Engineer: The target is a DUF1353 domain-containing protein from Hyphomicrobiales, possibly a single domain of it. The site spans strands, nearby loops and part of a helix, and the binder is a nanobody.

Target sequence: MRHNAFSDQIRLSRRFAGRFITNVIALAVATAAGCTSIDYQKLTTGEISGSLFVMWVGEGNNSGDGSFLFVPDPHDPLIFHRADPAAPGSTIKPGLMYTDGGSIPKIAQVFKGLSPWGYAPAYMIHDWIFIAHHCIVDGSTEKRFDQVRGIGFDDSAAILGEAIKALIATHQVAPNDVAPTAITAAVGSAVAKNLWDEKGACKSLQVSAKDIASAEAAIPGSTSKAQNLRTFQIPEAVTPSIRAVKPAKIIARLSF

Starting nanobody: EVQLVESGGGLVQPGGSLRLSCAASGFLIIRHVSSWVRQAPGKGLEWIGRIGLSGRTKYNPSLKSLVTISRDNSKNTLYLQMNSLRAEDTATYYCATQPVIQFVGDPDYWGQGTTVTVSS

Computed backbone of the complex, before any changes:
């Protein structure tokens, strides 16, 4: 019986998105009085299904200067499901996106029985909603953002809490009422609302063409918007031997 | 150590039903993503389906109407219910599992298989 000069400025831009979300969470813990009506205790439990890869796309990098990607499994993509199928964003299918490289080294310190990721899968879902929202606000009509078009700010905060409850329900993190309440309040804060309302942010959040090609070289079909059915088998002998494109280094696969 | 042991195979008549079991030890089945795979004599492996951490299942579209995957957390056991069996369902059936996080180089875990023969 199986995903990793000019690019330095792009990598810094990608880190802004992760940094913004992280900064909002940190600030809101300190200023938890906010605009949000979201009560974590009353949120429904969501559900995470499918798989994703963590890929390293640093150019020749073996010392931590590169970027990390979250790359959905093209044959069983990661999907978040809200408990209410009629709710805005009842299914969210995150696309390929950069992630904060600072969190990835801690993943290598795996503890059996509990996910070393903590809440990171929930943050990935929330970050995707923000990325997609910014692109929609900036005028994008790309189909990969369609599931977010009906999501408002309050729903973005609720979905994060629902995803944390999904991680608790599947024993990926220990039960906790304090941290998830603070996190949900943070992403529903006035600071988070200001970031949500920001215009012109889409371009700097996008994965570069070079890194898209690297992800595709590592896992064919991973960057296509067309998700093939299982009836289309990938030939085992096919090698995408494009000399100018170095495949991304697959670090790990997460399956839900 | 992770172990999977399939059972419940045997001879069954066409049109019949059969439930296969996969007893897991060394890990909790609820914390893994688990799959059923089969191999008919002289054929390659055929993926049947999987059950995720939440209990959500996904099936091979060609088998979807014939199979149901479930688990019993108190018995640490995965099940495959098969209905309306036909001769072409004769195969060795394997369960397989993977942890939530699988680093490069980590093995997949497979059982030894249980044989199902569908014949009149």
């Amino acid at each position: 019986m199986r995903h990793n000069a000019f690019s330095d400025q792009i990598r810094l831009s990608r880190r802004f998105a992760g940094r913004f979300i992280t900064n909002v969470i940190a600030l809101a813990v300190a200023t938890a009085a906010g605009c949000t009506s979201i009560d974590y205790q009353k949120l429904t439990t969501g559900e995470i299904s499918g798989s994703l890869f963590v890929m390293w796309v640093g150019e020749g990098n073996n010392s931590g200067d590169g970027s990390f990607l979250f790359v959905p499994d093209p044959h069983d993509p990661l999907i978040f499901h809200r408990a209410d199928p009629a709710a805005p964003g009842s299914t969210i299918k995150p696309g390929l996106m950069y992630t904060d490289g600072g969190s990835i080294p801690k993943i290598a310190q795996v503890f059996k029985g509990l996910s070393p990721w903590g809440y990171a899968p929930a943050y990935m879902i929330h970050d995707w909603i923000f990325i997609a929202h910014h692109c929609i606000v900036d005028g994008s009509t790309e189909k990969r953002f369609d599931q977010v078009r009906g999501i408002g700010f309050d729903d973005s905060a609720a979905i994060l809490g629902e995803a944390i409850k999904a991680l608790i329900a599947t024993h990926q993190v220990a039960p906790n009422d304090v941290a998830p309440t603070a996190i949900t309040a943070a992403v529903g804060s006035a600071v988070a609302k200001n970031l949500w309302d920001e215009k012109g942010a889409c371009k700097s959040l996008q994965v570069s063409a070079k890194d898209i090609a690297s992800a595709e070289a590592a896992i064919p079909g991973s960057t296509s918007k067309a998700q093939n059915l299982r009836t289309f088998q990938i030939p085992e002998a096919v090698t995408p031997s494009i000399r100018a494109v170095k495949p991304a280094k697959i670090i790990a696969r997460l399956s839900f | 150590e992770v172990q999977l042991v399939e059972s419940g195979g045997g001879l069954v008549q066409p049109g019949g039903s059969l439930r296969l079991s996969c007893a897991a030890s060394g890990f909790l089945i609820i914390r893994h993503v688990s799959s059923w795979v089969r191999q008919a004599p002289g054929k390659g492996l055929e993926w049947i389906g999987r059950i995720g951490l939440s209990g959500r299942t996904k099936y091979n579209p060609s088998l979807k109407s014939l199979v149901t995957i479930s688990r019993d957390n108190s018995k640490n056991t995965l099940y495959l219910q098969m209905n309306s069996l036909r001769a072409e369902d004769t195969a060795t059936y394997y369960c397989a599992t993977q942890p939530v996080i699988q680093f490069v180089g980590d093995p997949d875990y497979w059982g030894q298989g249980t044989t199902v023969t569908v014949s009149s």

Analyst: Every structure and outcome here is computed, and none is measured. Numbering runs sequentially along each chain, not by an antibody scheme.

Engineer: What does V104A do in the nanobody's CDR3?

Analyst: Predicted affinity is about unchanged, so the parent sequence, the best so far, stays. Valine rests against target I250 and I251, while alanine makes a backbone hydrogen bond with I251. The extra bulk seems dispensable.

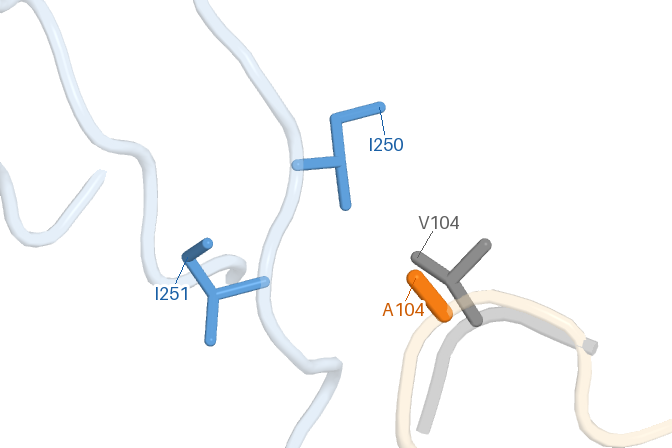
V104A beside target I250 and I251, with the old side chain gray, the new one orange and target residues blue. Throughout, dashed lines are the polar contacts of just the one model drawn; some don't hold up in repeat predictions, and the text doesn't count them.

Engineer: And R56Y/Q98D?

Analyst: The pair comes out behind in the prediction. In CDR2, R56 forms a salt bridge with target E47 and touches H81; in CDR3, Q98 hydrogen-bonds to target R253 and S255. The variant cannot be placed reliably, and neither change can be blamed alone.

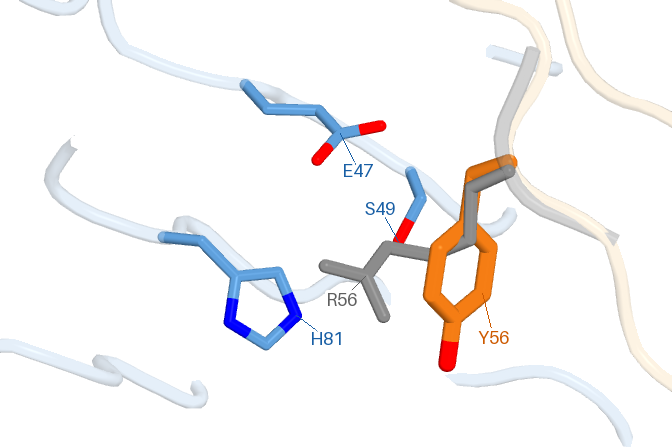
R56Y with target E47, S49 and H81.

Engineer: How does V100S fare in CDR3?

Analyst: It is predicted to bind more tightly and becomes the parent sequence. Serine keeps the backbone bond to target S255 and trades valine's packing against Q172 and F256 for a hydrogen bond to Q172. A compact side chain may fit better, though other contacts move too: binder F103 gains target W117, binder I30 and R31 lose contacts with target H171, and binder K58 loses target H75.

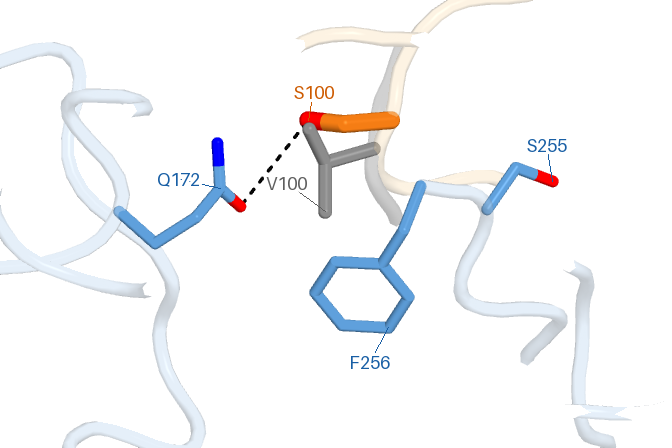
V100S with target Q172, S255 and F256.

Engineer: What about L53S in CDR2?

Analyst: Predicted affinity decreases. Leucine lies against target T170 and F256, whereas serine reaches only T170, and the nanobody shifts. A larger nonpolar side chain probably suits the aromatic F256.

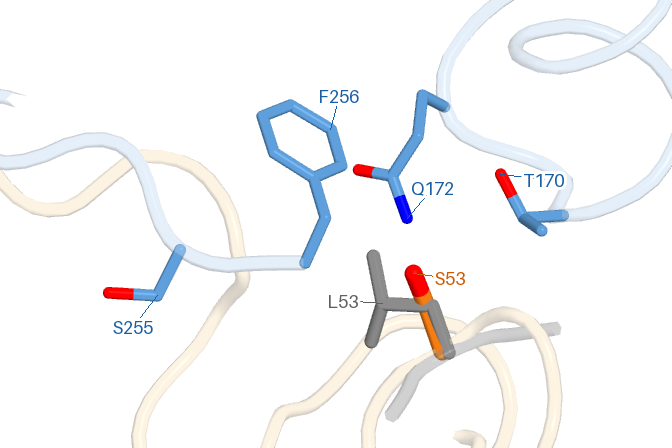
L53S with target T170, Q172 and F256.

Engineer: What happens with S100P?

Analyst: The calculation puts it about level, and serine stays. Proline packs against target Q172 instead of hydrogen-bonding to it, and the backbone bond to S255 survives. Serine's hydroxyl therefore looks optional.

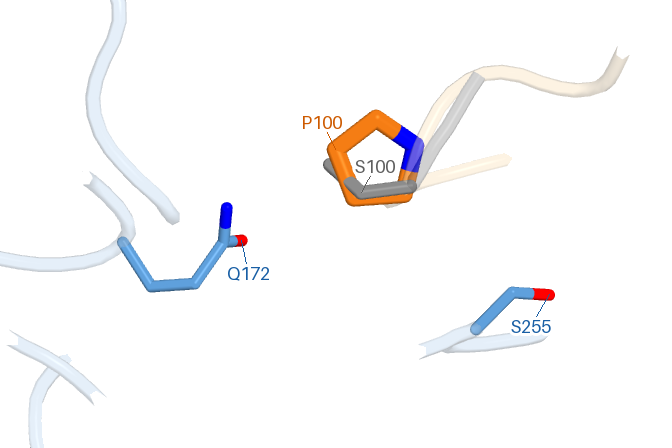
S100P with target Q172 and S255.

Engineer: And V33Q in CDR1?

Analyst: Predicted binding hardly moves, so valine remains. Both residues touch target S255, but glutamine replaces packing on F256 with a hydrogen bond to its backbone. Binder R50 loses its own bond there while R56 and K58 gain bonds elsewhere, so the effects may cancel.

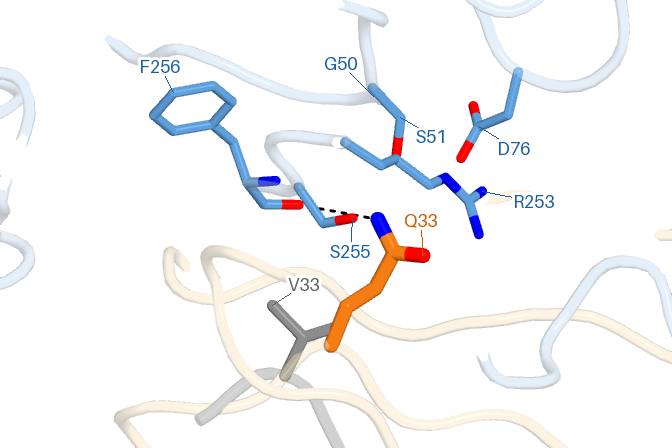
V33Q with target D76, S255 and F256.

Engineer: What does the round with S100R show?

Analyst: The calculation disfavors it. Arginine keeps the backbone bond to target S255 but bonds to the H171 backbone in place of Q172. Binder V104 also loses a backbone bond to target I251, suggesting that the long side chain disturbs CDR3's alignment along the strand.

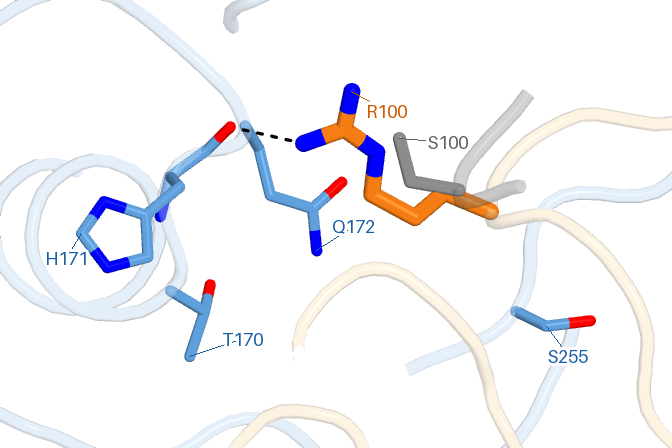
S100R with target H171, Q172 and S255.

Engineer: And Q98R?

Analyst: Predicted affinity increases, and the change joins V100S in the parent sequence. Glutamine hydrogen-bonds to target R253 and S255; arginine packs against both and bonds to S51 and S255. Its reach apparently outweighs the like charge of R253. Meanwhile binder K58 regains target H75, and binder R50 loses some contact with target D76 and F256.

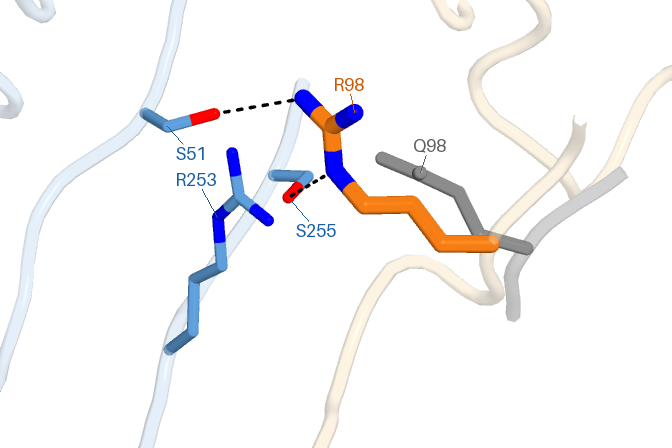
Q98R with target S51, R253 and S255.

Engineer: How about I30S/S100P?

Analyst: This pair comes out far ahead in the prediction, and both changes carry forward. Neither residue at CDR1 position 30 holds a lasting target contact. Proline again swaps the hydrogen bond to target Q172 for packing and keeps the S255 backbone bond. These contacts do not explain the gain. S100P alone is neutral in the earlier parent sequence, but that lacks R98, so neither change can take the credit.

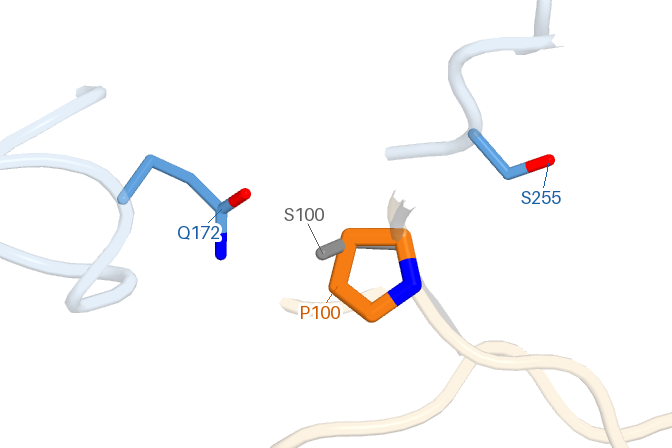
S100P with target Q172 and S255.

Engineer: What if R98Q restores the glutamine?

Analyst: It is predicted to bind more weakly. Glutamine keeps only the hydrogen bond to target S255, giving up the S51 bond and the packing against R253 and S255. That supports the value of arginine's reach in a second background.

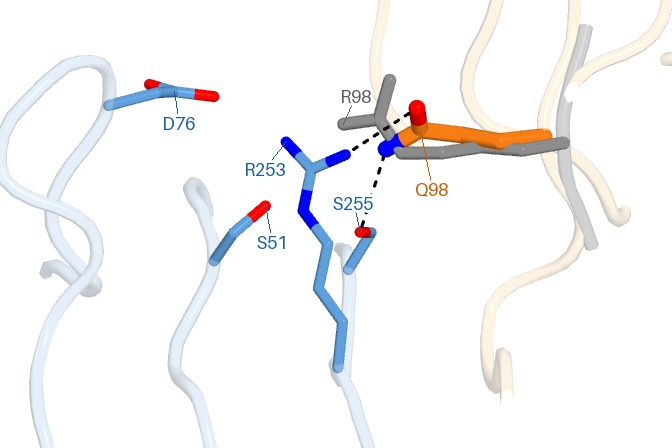
R98Q with target S51, R253 and S255.

Engineer: What does Q102M do in CDR3?

Analyst: It falls behind in the prediction. Both residues make the same backbone hydrogen bond with target R253, so the contacts leave the preference for glutamine unexplained.

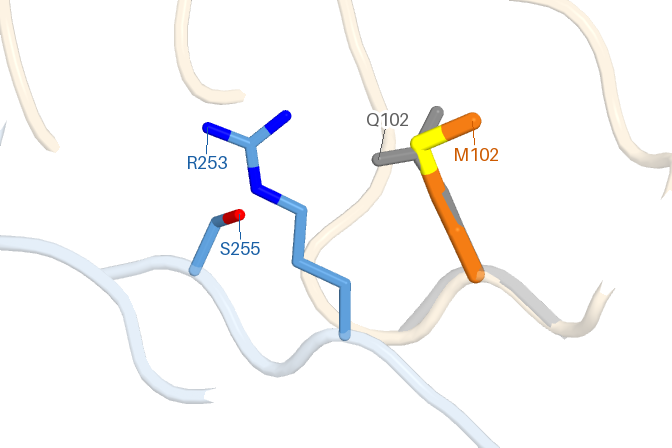
Q102M with target R253 and S255.

Engineer: And R50W in CDR2?

Analyst: Predicted affinity drops. Arginine forms a salt bridge with target D76, while tryptophan finds no stable partner. The bonds from binder K58 to target H75 and binder R98 to target S51 also disappear. A bulky neutral ring seems a poor match for this acidic spot.

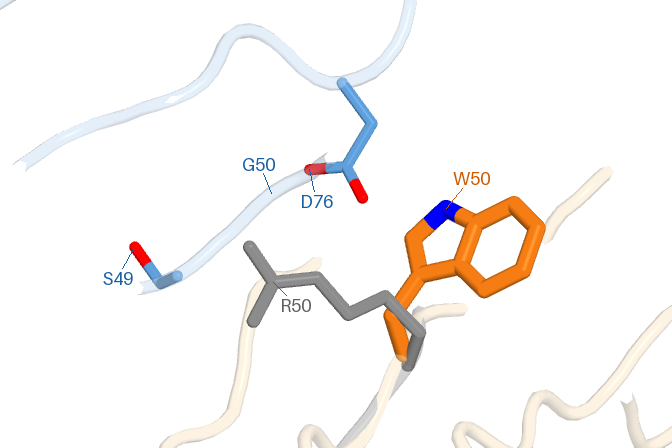
R50W with target S49, G50 and D76.

Engineer: How does I29L compare in CDR1?

Analyst: It roughly ties in the prediction and is not kept. Neither side chain steadily engages the target, which may be why this conservative swap matters little.

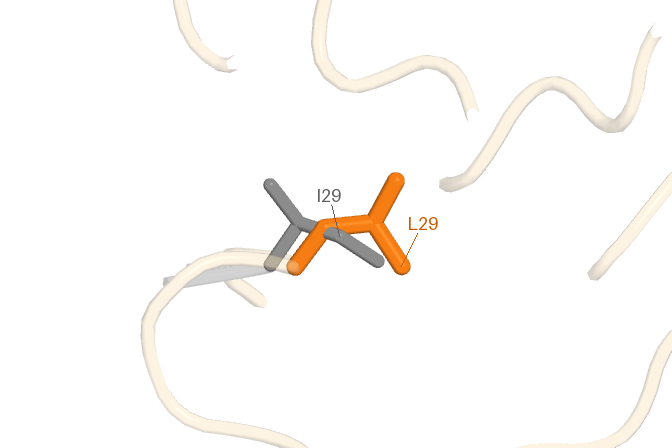
I29L, with no target residue near enough to draw.

Engineer: What comes of G52K/F103I?

Analyst: The calculation strongly disfavors it. In the parent sequence, G52 in CDR2 just grazes target F256, and F103 in CDR3 rests on target A252. No dependable arrangement emerges for the variant. Lysine may lack room where glycine sits, but losing the aromatic ring could also matter.

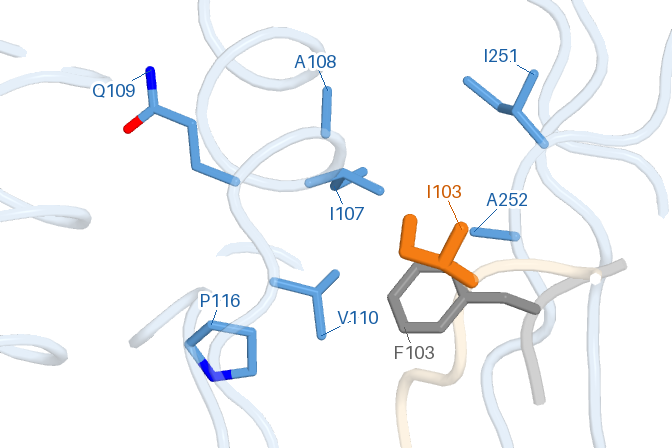
F103I with target I107, P116 and A252.

Engineer: And G52E/P100T?

Analyst: It is predicted to bind far more weakly. The model cannot settle on a placement, so what replaces glycine's light touch on target F256 and proline's contacts with Q172 and S255 is unknown. Both rounds replacing binder G52 fare badly, hinting at limited space, but neither isolates it.

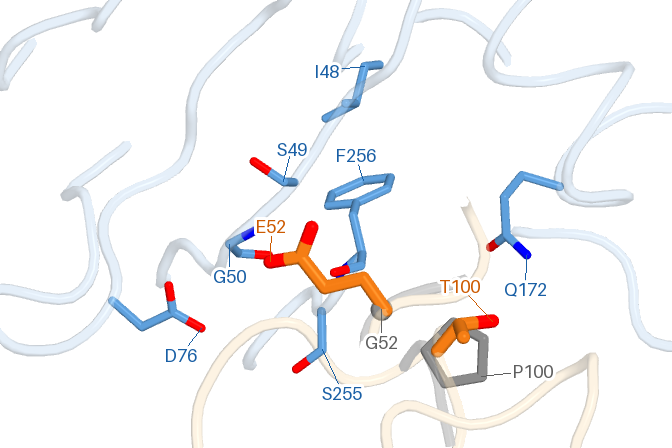
G52E/P100T laid onto the parent sequence's pose, with target S49, Q172, S255 and F256.

Engineer: What about R56E?

Analyst: Predicted affinity decreases sharply. Arginine pairs with target E47 and leans on H81. Glutamate still touches E47, but the salt bridge and H81 contact vanish, and the nanobody shifts. Repulsion between the two acids is a likely cause.

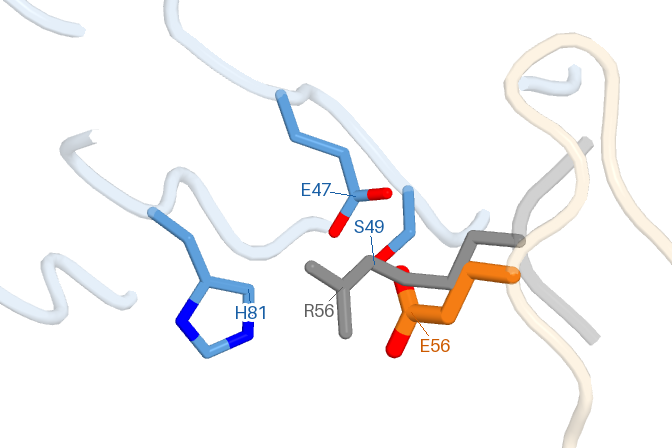
R56E with target E47, S49 and H81.

Engineer: And R31N/L53V?

Analyst: The pair comes out far behind in the prediction. In CDR1, R31 packs against target H171, whereas asparagine only brushes T170, H171 and Q172. Valine at binder position 53 keeps target T170 and F256 but loses Q172. Although binder F103 gains target A108, the shorter side chains probably cover this patch less well; their shares cannot be separated.

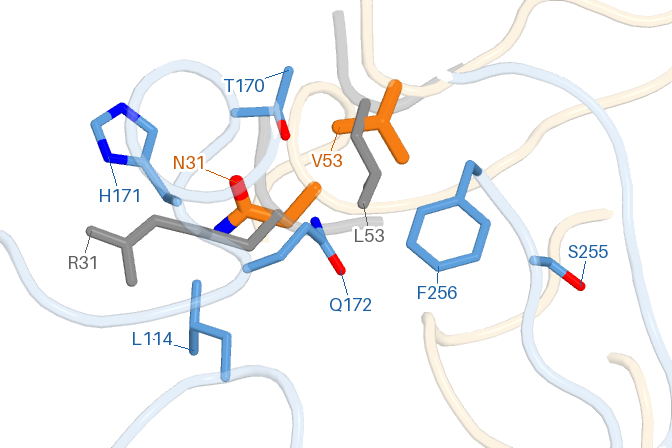
R31N/L53V with target T170, H171, Q172 and F256.

Engineer: Which design is best overall?

Analyst: The one carrying I30S/Q98R/V100P relative to the start. It is predicted to bind far more tightly than the starting nanobody, with a confidently modelled interface.

Final sequence: EVQLVESGGGLVQPGGSLRLSCAASGFLISRHVSSWVRQAPGKGLEWIGRIGLSGRTKYNPSLKSLVTISRDNSKNTLYLQMNSLRAEDTATYYCATRPPIQFVGDPDYWGQGTTVTVSS

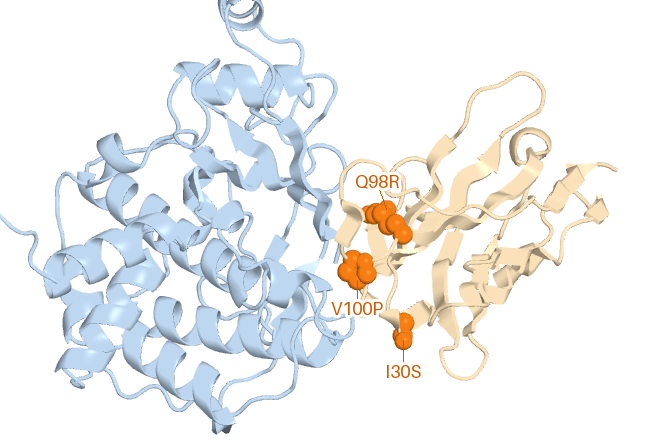
The final complex, with the target pale blue, the binder pale orange and side chains that differ from the start as orange spheres.

Engineer: What does this target want from a binder?

Analyst: The predictions favor a CDR3 lying along the target's strand, with binder positions 100 and 102 making backbone bonds to target S255 and R253. They prefer compact proline or serine at 100, glutamine over methionine at 102, and arginine at 98, reaching target S51. Binder I101, F103 and V104 add nonpolar packing, though alanine suffices at 104. S30 is favored together with P100, for unclear reasons.

In CDR2, the favored design sets positive charges against acids: binder R50 and K58 at target D76, and binder R56 at target E47. Binder L53 supplies nonpolar bulk against target T170 and F256, while R31 in CDR1 covers target H171.

The calculations argue against removing the charge at binder position 50, reversing it at 56, shrinking 53 to serine or putting arginine at 100. Keeping G52 and R31 also looks prudent, though that evidence comes only from paired changes.